Sequence changes in a minibinder against a Flavobacterium cytidylyltransferase domain-containing protein

Target sequence, possibly a single domain of the protein: MKTIAIIPARGGSKRLYQKNIKLIDGIPLLVHSILYAQANSEIIDEIYVSTNDAETKKIALQFGAKVIDRPESLSGDLEPTITALKHVLETINIEVENVILLQPTNPLRPENLLKDAFSIYERERHDSLFTVTENDKKFGKIVDNKFIPFNYKIGQRSQDLEPLFLKMDCCIS

Starting binder, 81 residues: GRRRMIDLIVVLLDGEFDPDEINLTPGYTYLIGSKLDSDTVTAYRLPKDPDGEPVEIDMVLSPNVLAKVEENKAFLREMNQ

In silico complex, binder last:
Amino acid sequence: MKTIAIIPARGGSKRLYQKNIKLIDGIPLLVHSILYAQANSEIIDEIYVSTNDAETKKIALQFGAKVIDRPESLSGDLEPTITALKHVLETINIEVENVILLQPTNPLRPENLLKDAFSIYERERHDSLFTVTENDKKFGKIVDNKFIPFNYKIGQRSQDLEPLFLKMDCCIS
Amino acid sequence: GRRRMIDLIVVLLDGEFDPDEINLTPGYTYLIGSKLDSDTVTAYRLPKDPDGEPVEIDMVLSPNVLAKVEENKAFLREMNQ
């Protein structure tokens, strides 16, 4: 059973043509994720780049990742990232225990992020983990055509919000 | 003894960012953990200091974060059929 990294890097975004090969700090965007996965080889057994783009494939192979050729039918602007994960898992013929999704658009990761996440996964027996940043946006819901704030008071600035906590009671499992 | 199951560990999905937008914000402050057989969602604050430890916290989760939890659970259920 293996832990694999999957780096979804389609080639055809209208907003950022060839974004995955643009240089960030002198390194192609997708390569930041390849290097991060390689730096965590104690956790990650194999590194897969999923792409429909020949230039992206060439760069991924050059930097030592394996490449899964993603069909154009699964590479559209509206296809969710989960589509790429399914395709990789259905294409490779190995038994996979863990999937580490490394989005190329988050290239600047703290060194210990994966180590900390994997430690929590092992200790707490989570099935899914993902990272977030603190949200400073105002939220609410509409009830009976009235807006009811969830995490702020009317007139409060977004930068002045205190974190609101949602604690769910522990269920016996 | 765990049966052959794919666990999804997602590192670097911020539910507040467009996945097509390049995110150059330094640091990821929190992890969100969940289990297939529970409605519990657990948040952890990650240390910025390499000597620090992650700690469980209470956190208000946006609708986008909660939707991502359910998307990940649905994916795991499908892949483990």

The site centres on the target's strands N98–L102 and D127–V132, with nearby loops and helices. The starting binder pairs its second strand with target D127–V132, lays a long loop across target T105–R109, and rests its helix against target I82–L89. All structures and effects reported here come from computational prediction, not from experiment.

The first design carries V11→T + F75→P, which is predicted to reduce binding relative to the start. Binder T11, in the long loop, gains backbone hydrogen bonds to target L129 and T131 as the pose shifts. In the binder's helix, however, F75 lay against target I82, L85 and K86, whereas proline reaches only I82. Lost hydrophobic cover and proline's tendency to break helices may outweigh the gain.

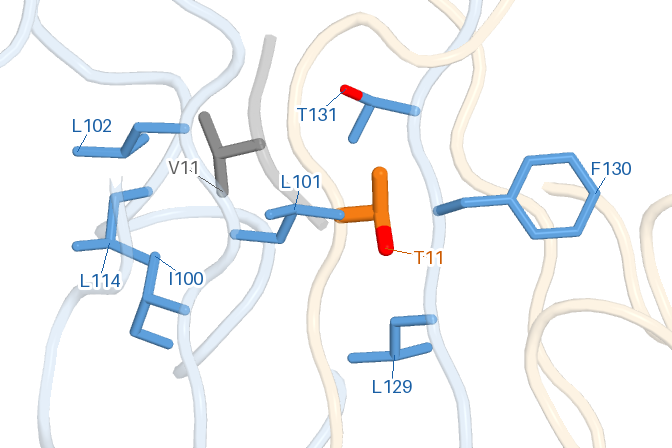
V11→T near target L101, L129 and T131, with the old side chain gray, the new one orange and target residues blue. These views use one predicted model apiece and draw its polar contacts as dashes; a bond that most other predictions lack is treated as absent in the text.

Versus the starting design, D7→L + D18→S is expected to bind about equally well. Position 7, in the binder's first strand, gives up a backbone hydrogen bond to target E97 and only grazes Y121 and D127. In the loop, serine cannot keep D18's salt bridge to target R15. The pose shifts, and neither lost contact appears essential.

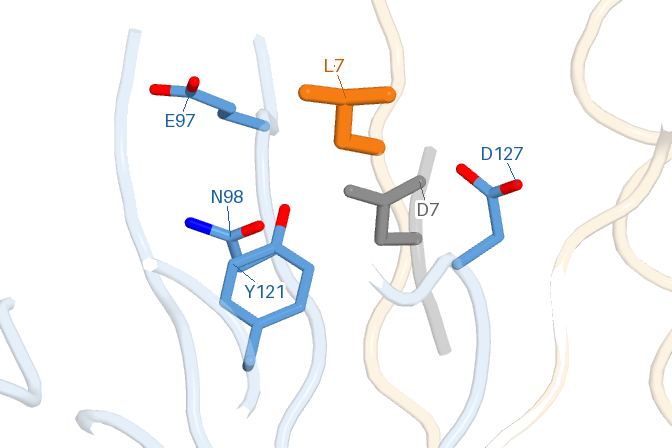
D7→L with target E97, N98, Y121 and D127.

Modelled binding after V41→I + S62→Y moves neither up nor down. Both are loop positions that had no stable contact with the target. I41 still has none, while Y62 reaches target F150 and L164. The shifted pose also loses binder D14's contact with target T133, and the pair is not kept.

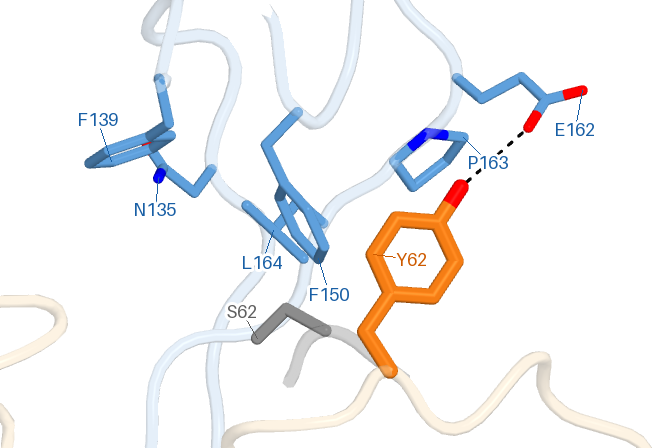
S62→Y with target F139, F150 and L164.

For P19→T + Y30→K, the prediction is no real difference. Binder loop residue 19 loses its backbone hydrogen bond to target T105. On the second strand, K30 retains tyrosine's backbone pairing and packing with target V132, adds contact with F165, and forms a salt bridge with E134. Gains and losses may balance in the shifted pose, and the starting design remains the best so far.

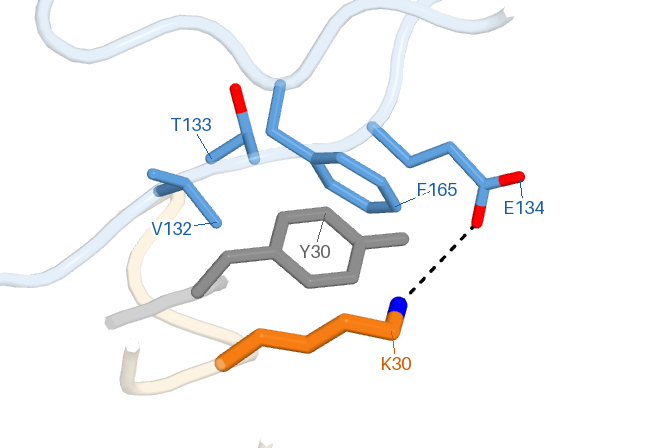
Y30→K with target V132, E134 and F165.

V10→P + L12→D is predicted to enhance binding. Binder V10 lay against target L129, whereas P10 sits on N106 and T133. L12 leaves the site formed by target L102, R109 and L113, and D12 only brushes T133 and N135. The pose shifts, and binder R4 now pairs its backbone with target E97 and V99. Proline's rigidity and aspartate's aversion to burial may favor a new alignment of this segment, though their effects cannot be separated. Both changes are carried forward.

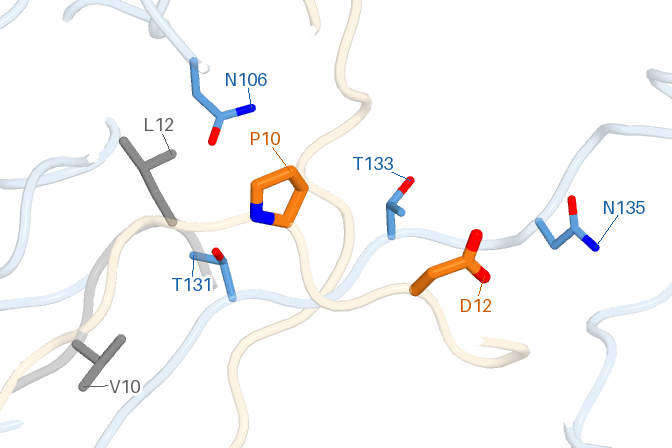
L12→D and V10→P with target N106, T133 and N135, the old binder laid onto the new pose.

Against this new best design, D14→M + S34→P is predicted to bind far worse. M14, in the binder's loop, finds target L164. On the second strand, however, S34 made backbone hydrogen bonds to target H126, D127 and S128, and proline merely rests against S128. Proline lacks the amide hydrogen used in strand pairing, a likely cause of the drop. The pose shifts, and binder P10 and V11 lose contacts with target T133.

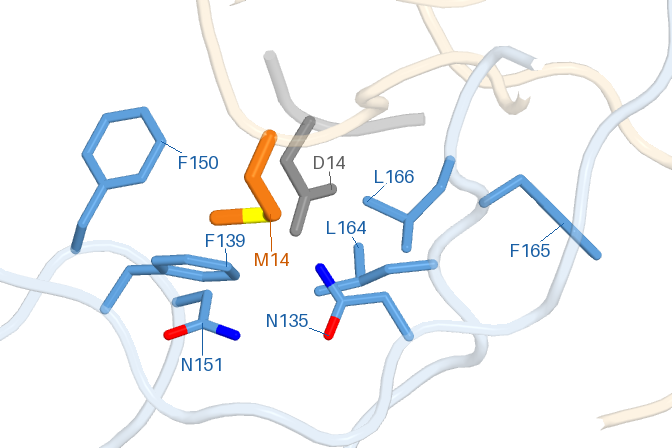
D14→M with target F150, L164 and F165.

In the model, binding after R3→L + F17→V moves upward. Near the binder's N-terminus, R3 only skimmed target L89, V96 and E97, while leucine settles against V96, a suitably nonpolar partner. In the loop, V17 gives up phenylalanine's contacts with target Q103 and N106, and binder L8 gains contact with target I100. Better hydrophobic packing may explain the gain, but neither change is tested alone. Both join the best design so far.

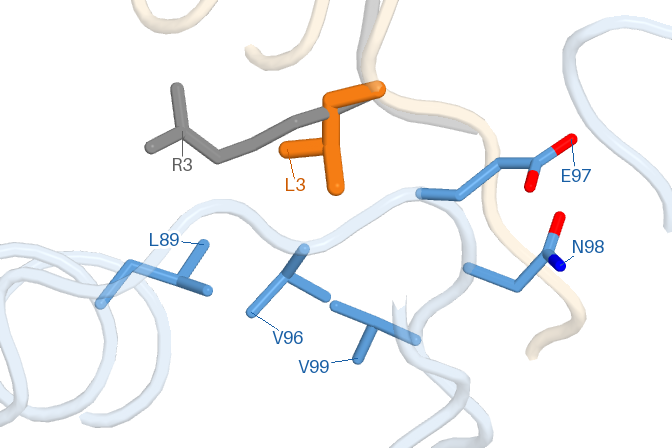
R3→L with target L89, V96 and E97.

For M5→L + S34→F, the computed outcome is weaker binding. Both binder strand positions keep their backbone hydrogen bonds, and L5 adds packing on target V99 while F34 adds S128 and F130. Nearby, binder R4 loses its hydrogen bond to target H126, and I6 loses contact with target A117. The new side chains may disturb their neighbours' fit, although the contacts give no clear cause.

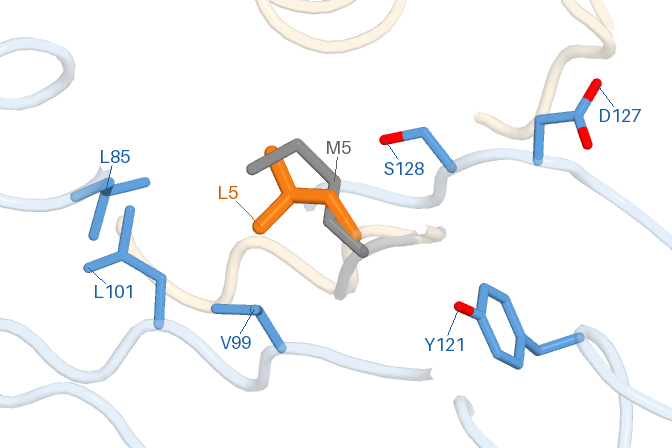
M5→L with target V99, Y121, D127 and S128.

P10→W + N23→S, both in the binder's long loop, is predicted to reduce binding. Tryptophan keeps proline's contact with target T133 but not with N106. S23 still pairs with target T105, but also loses its backbone hydrogen bond to N106. Losing hold of that target residue from both positions plausibly loosens the loop.

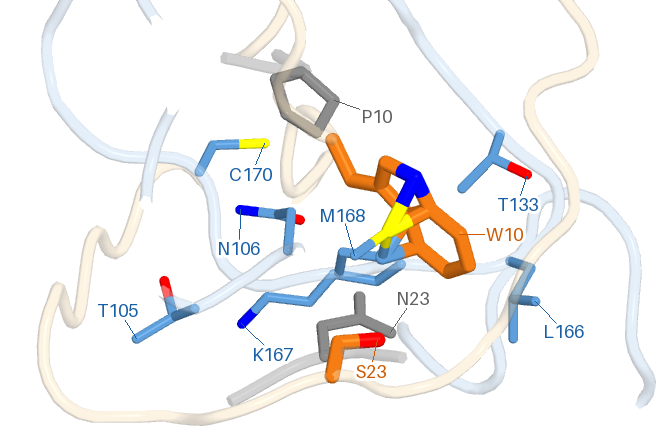
P10→W and N23→S with target T105, N106 and T133.

Versus the best design so far, I22→L + T25→S is expected to bind worse. In the same loop, L22 keeps contact with target L29 and adds T105 and P107, while position 25 has no stable target contact before or after. Binder P26 loses a backbone hydrogen bond to target T133, but the contacts do not otherwise explain the decline.

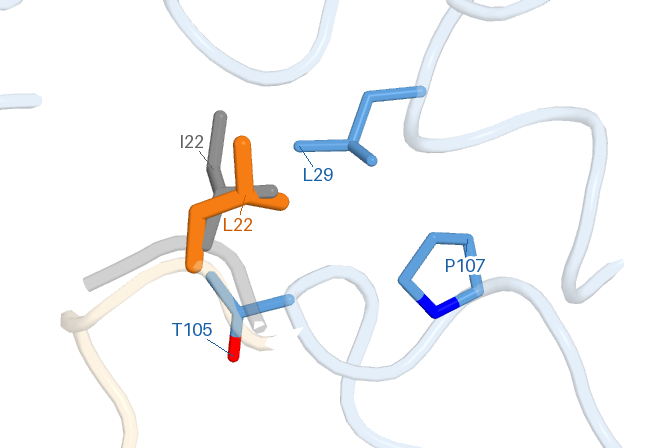
I22→L with target L29, T105 and P107.

Modelled binding after D12→H + G27→K stays about level. In the binder's loop, D12 now lies against target T133 and N135, and histidine retains only T133. K27 keeps glycine's hydrogen bond to T133, which needs only the backbone. Aspartate's negative charge thus seems dispensable at 12. The pair is not kept.

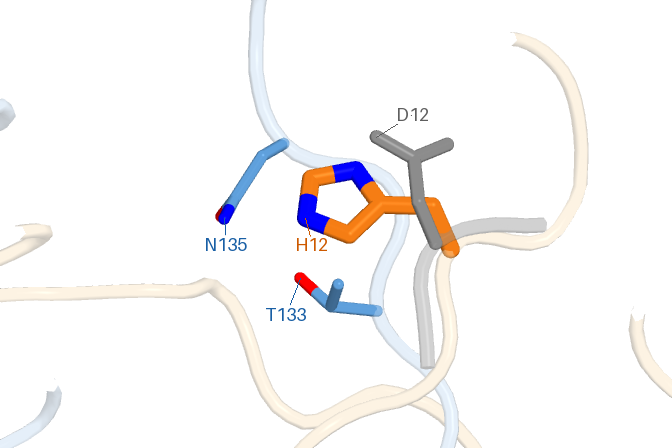
D12→H with target T133 and N135.

For I6→W + I9→Y, the prediction is weaker binding. I6, on the binder's first strand, sits among target I100, A117, F118 and Y121. Tryptophan keeps the backbone pairing and reaches target I43, L114 and L129, but loses A117. In the loop, Y9 trades target L101 for N106. Binder R4 and M5 lose hydrogen bonds to target H126 and Y121 respectively, suggesting that the added bulk displaces the strand.

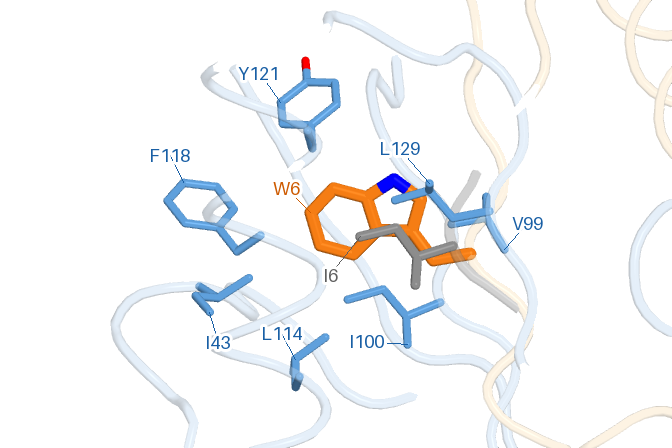
I6→W with target I43, I100, L114, F118, Y121 and L129.

M5→G + E53→P is predicted to reduce binding. Glycine preserves the first strand's hydrogen bonds to target Y121, D127 and L129, but has no side chain to lay against S128, and binder I6 loses contact with target I100. Loop residue 53 loses only a marginal contact with target R123. Both designs that replace M5 give up its packing on S128, so methionine's long, flexible chain may matter, although each includes a second change.

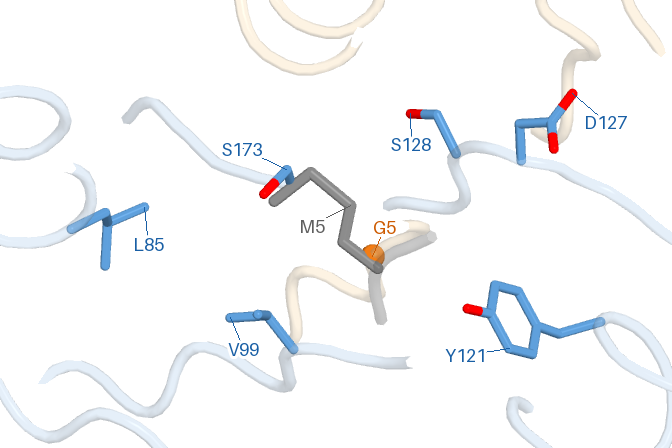
M5→G with target Y121, D127 and S128.

Versus the best design so far, D20→E + I32→M is expected to bind equally well. E20, in the binder's loop, keeps the salt bridges to target R10 and K19 and adds a backbone hydrogen bond to K19. M32, on the second strand, keeps the same contacts with target F130 and V132. Preserving charge and hydrophobicity appears sufficient here, and the pair is not adopted.

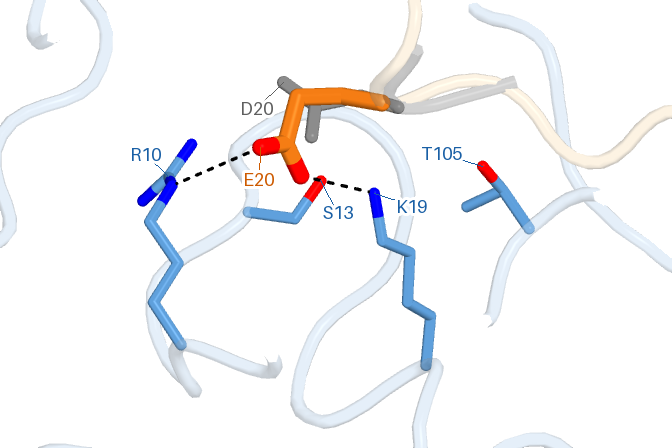
D20→E with target R10 and K19.

In the model, binding after L8→R + L31→F moves downward. Just past the binder's first strand, L8 filled a pocket of target I100, L102, L113 and L114 and made backbone hydrogen bonds to L101 and T131. Arginine loses all of this and only grazes Q103. F31, on the second strand, extends its packing to target L113, D116 and I120. The likelier cause of the decline is that a charged side chain cannot occupy leucine's nonpolar pocket.

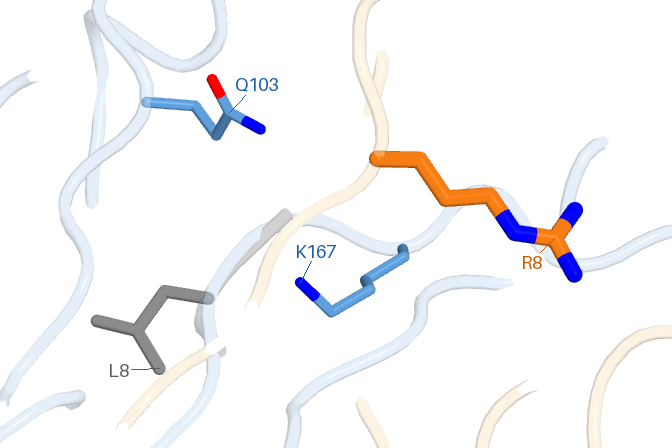
L8→R with target Q103 and K167, the old binder laid onto the new pose.

For I9→H + T25→W, the computed outcome is essentially no difference. In the binder's loop, H9 gives up target L101 but hydrogen-bonds to N106, and W25 reaches target L108, Y152 and I154 from a position that had no stable contact. Binder L8 loses contact with target I100, which may offset these additions. The pair is not kept.

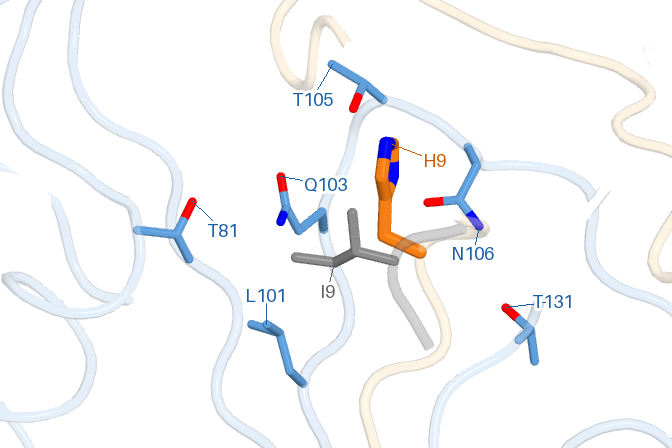
I9→H with target L101, Q103 and N106.

The best design overall carries R3→L + V10→P + L12→D + F17→V. It is predicted to bind far better than the start, with a confidently modelled interface.

Final binder: GRLRMIDLIPVDLDGEVDPDEINLTPGYTYLIGSKLDSDTVTAYRLPKDPDGEPVEIDMVLSPNVLAKVEENKAFLREMNQ

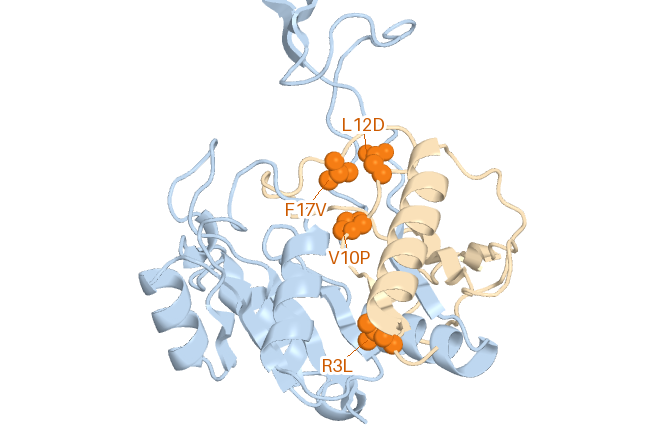
The final complex, with the target pale blue, the binder pale orange and side chains that differ from the start as orange spheres.

The predictions favor a binder that pairs its backbone with both target strands: binder residues 4–8 run along target E97–L101 and D127–T131, and residues 29–34 along D127–V132. The side chains that appear to suit this arrangement are aliphatic ones at binder 6 and 8, facing the hydrophobic surface around target I100, with leucine at 3 against target V96, methionine at 5, proline at 10 and serine at 34. Around this core, the model places an acid at binder 20 against target R10 and K19, a hydrophobic residue at 32 against target F130 and V132, and phenylalanine at 75 against the target's I82–K86 helix. Polar alternatives at binder 12 and 30 appear tolerated.

Since every change comes in a pair, these assignments remain inferences. The predictions disfavor proline in the paired strand at binder 34 or the helix at 75, a charge at 8, and tryptophan at 6 or 10. Extra contacts at the margins, as from binder 25 or 62, bring no computed gain in these designs.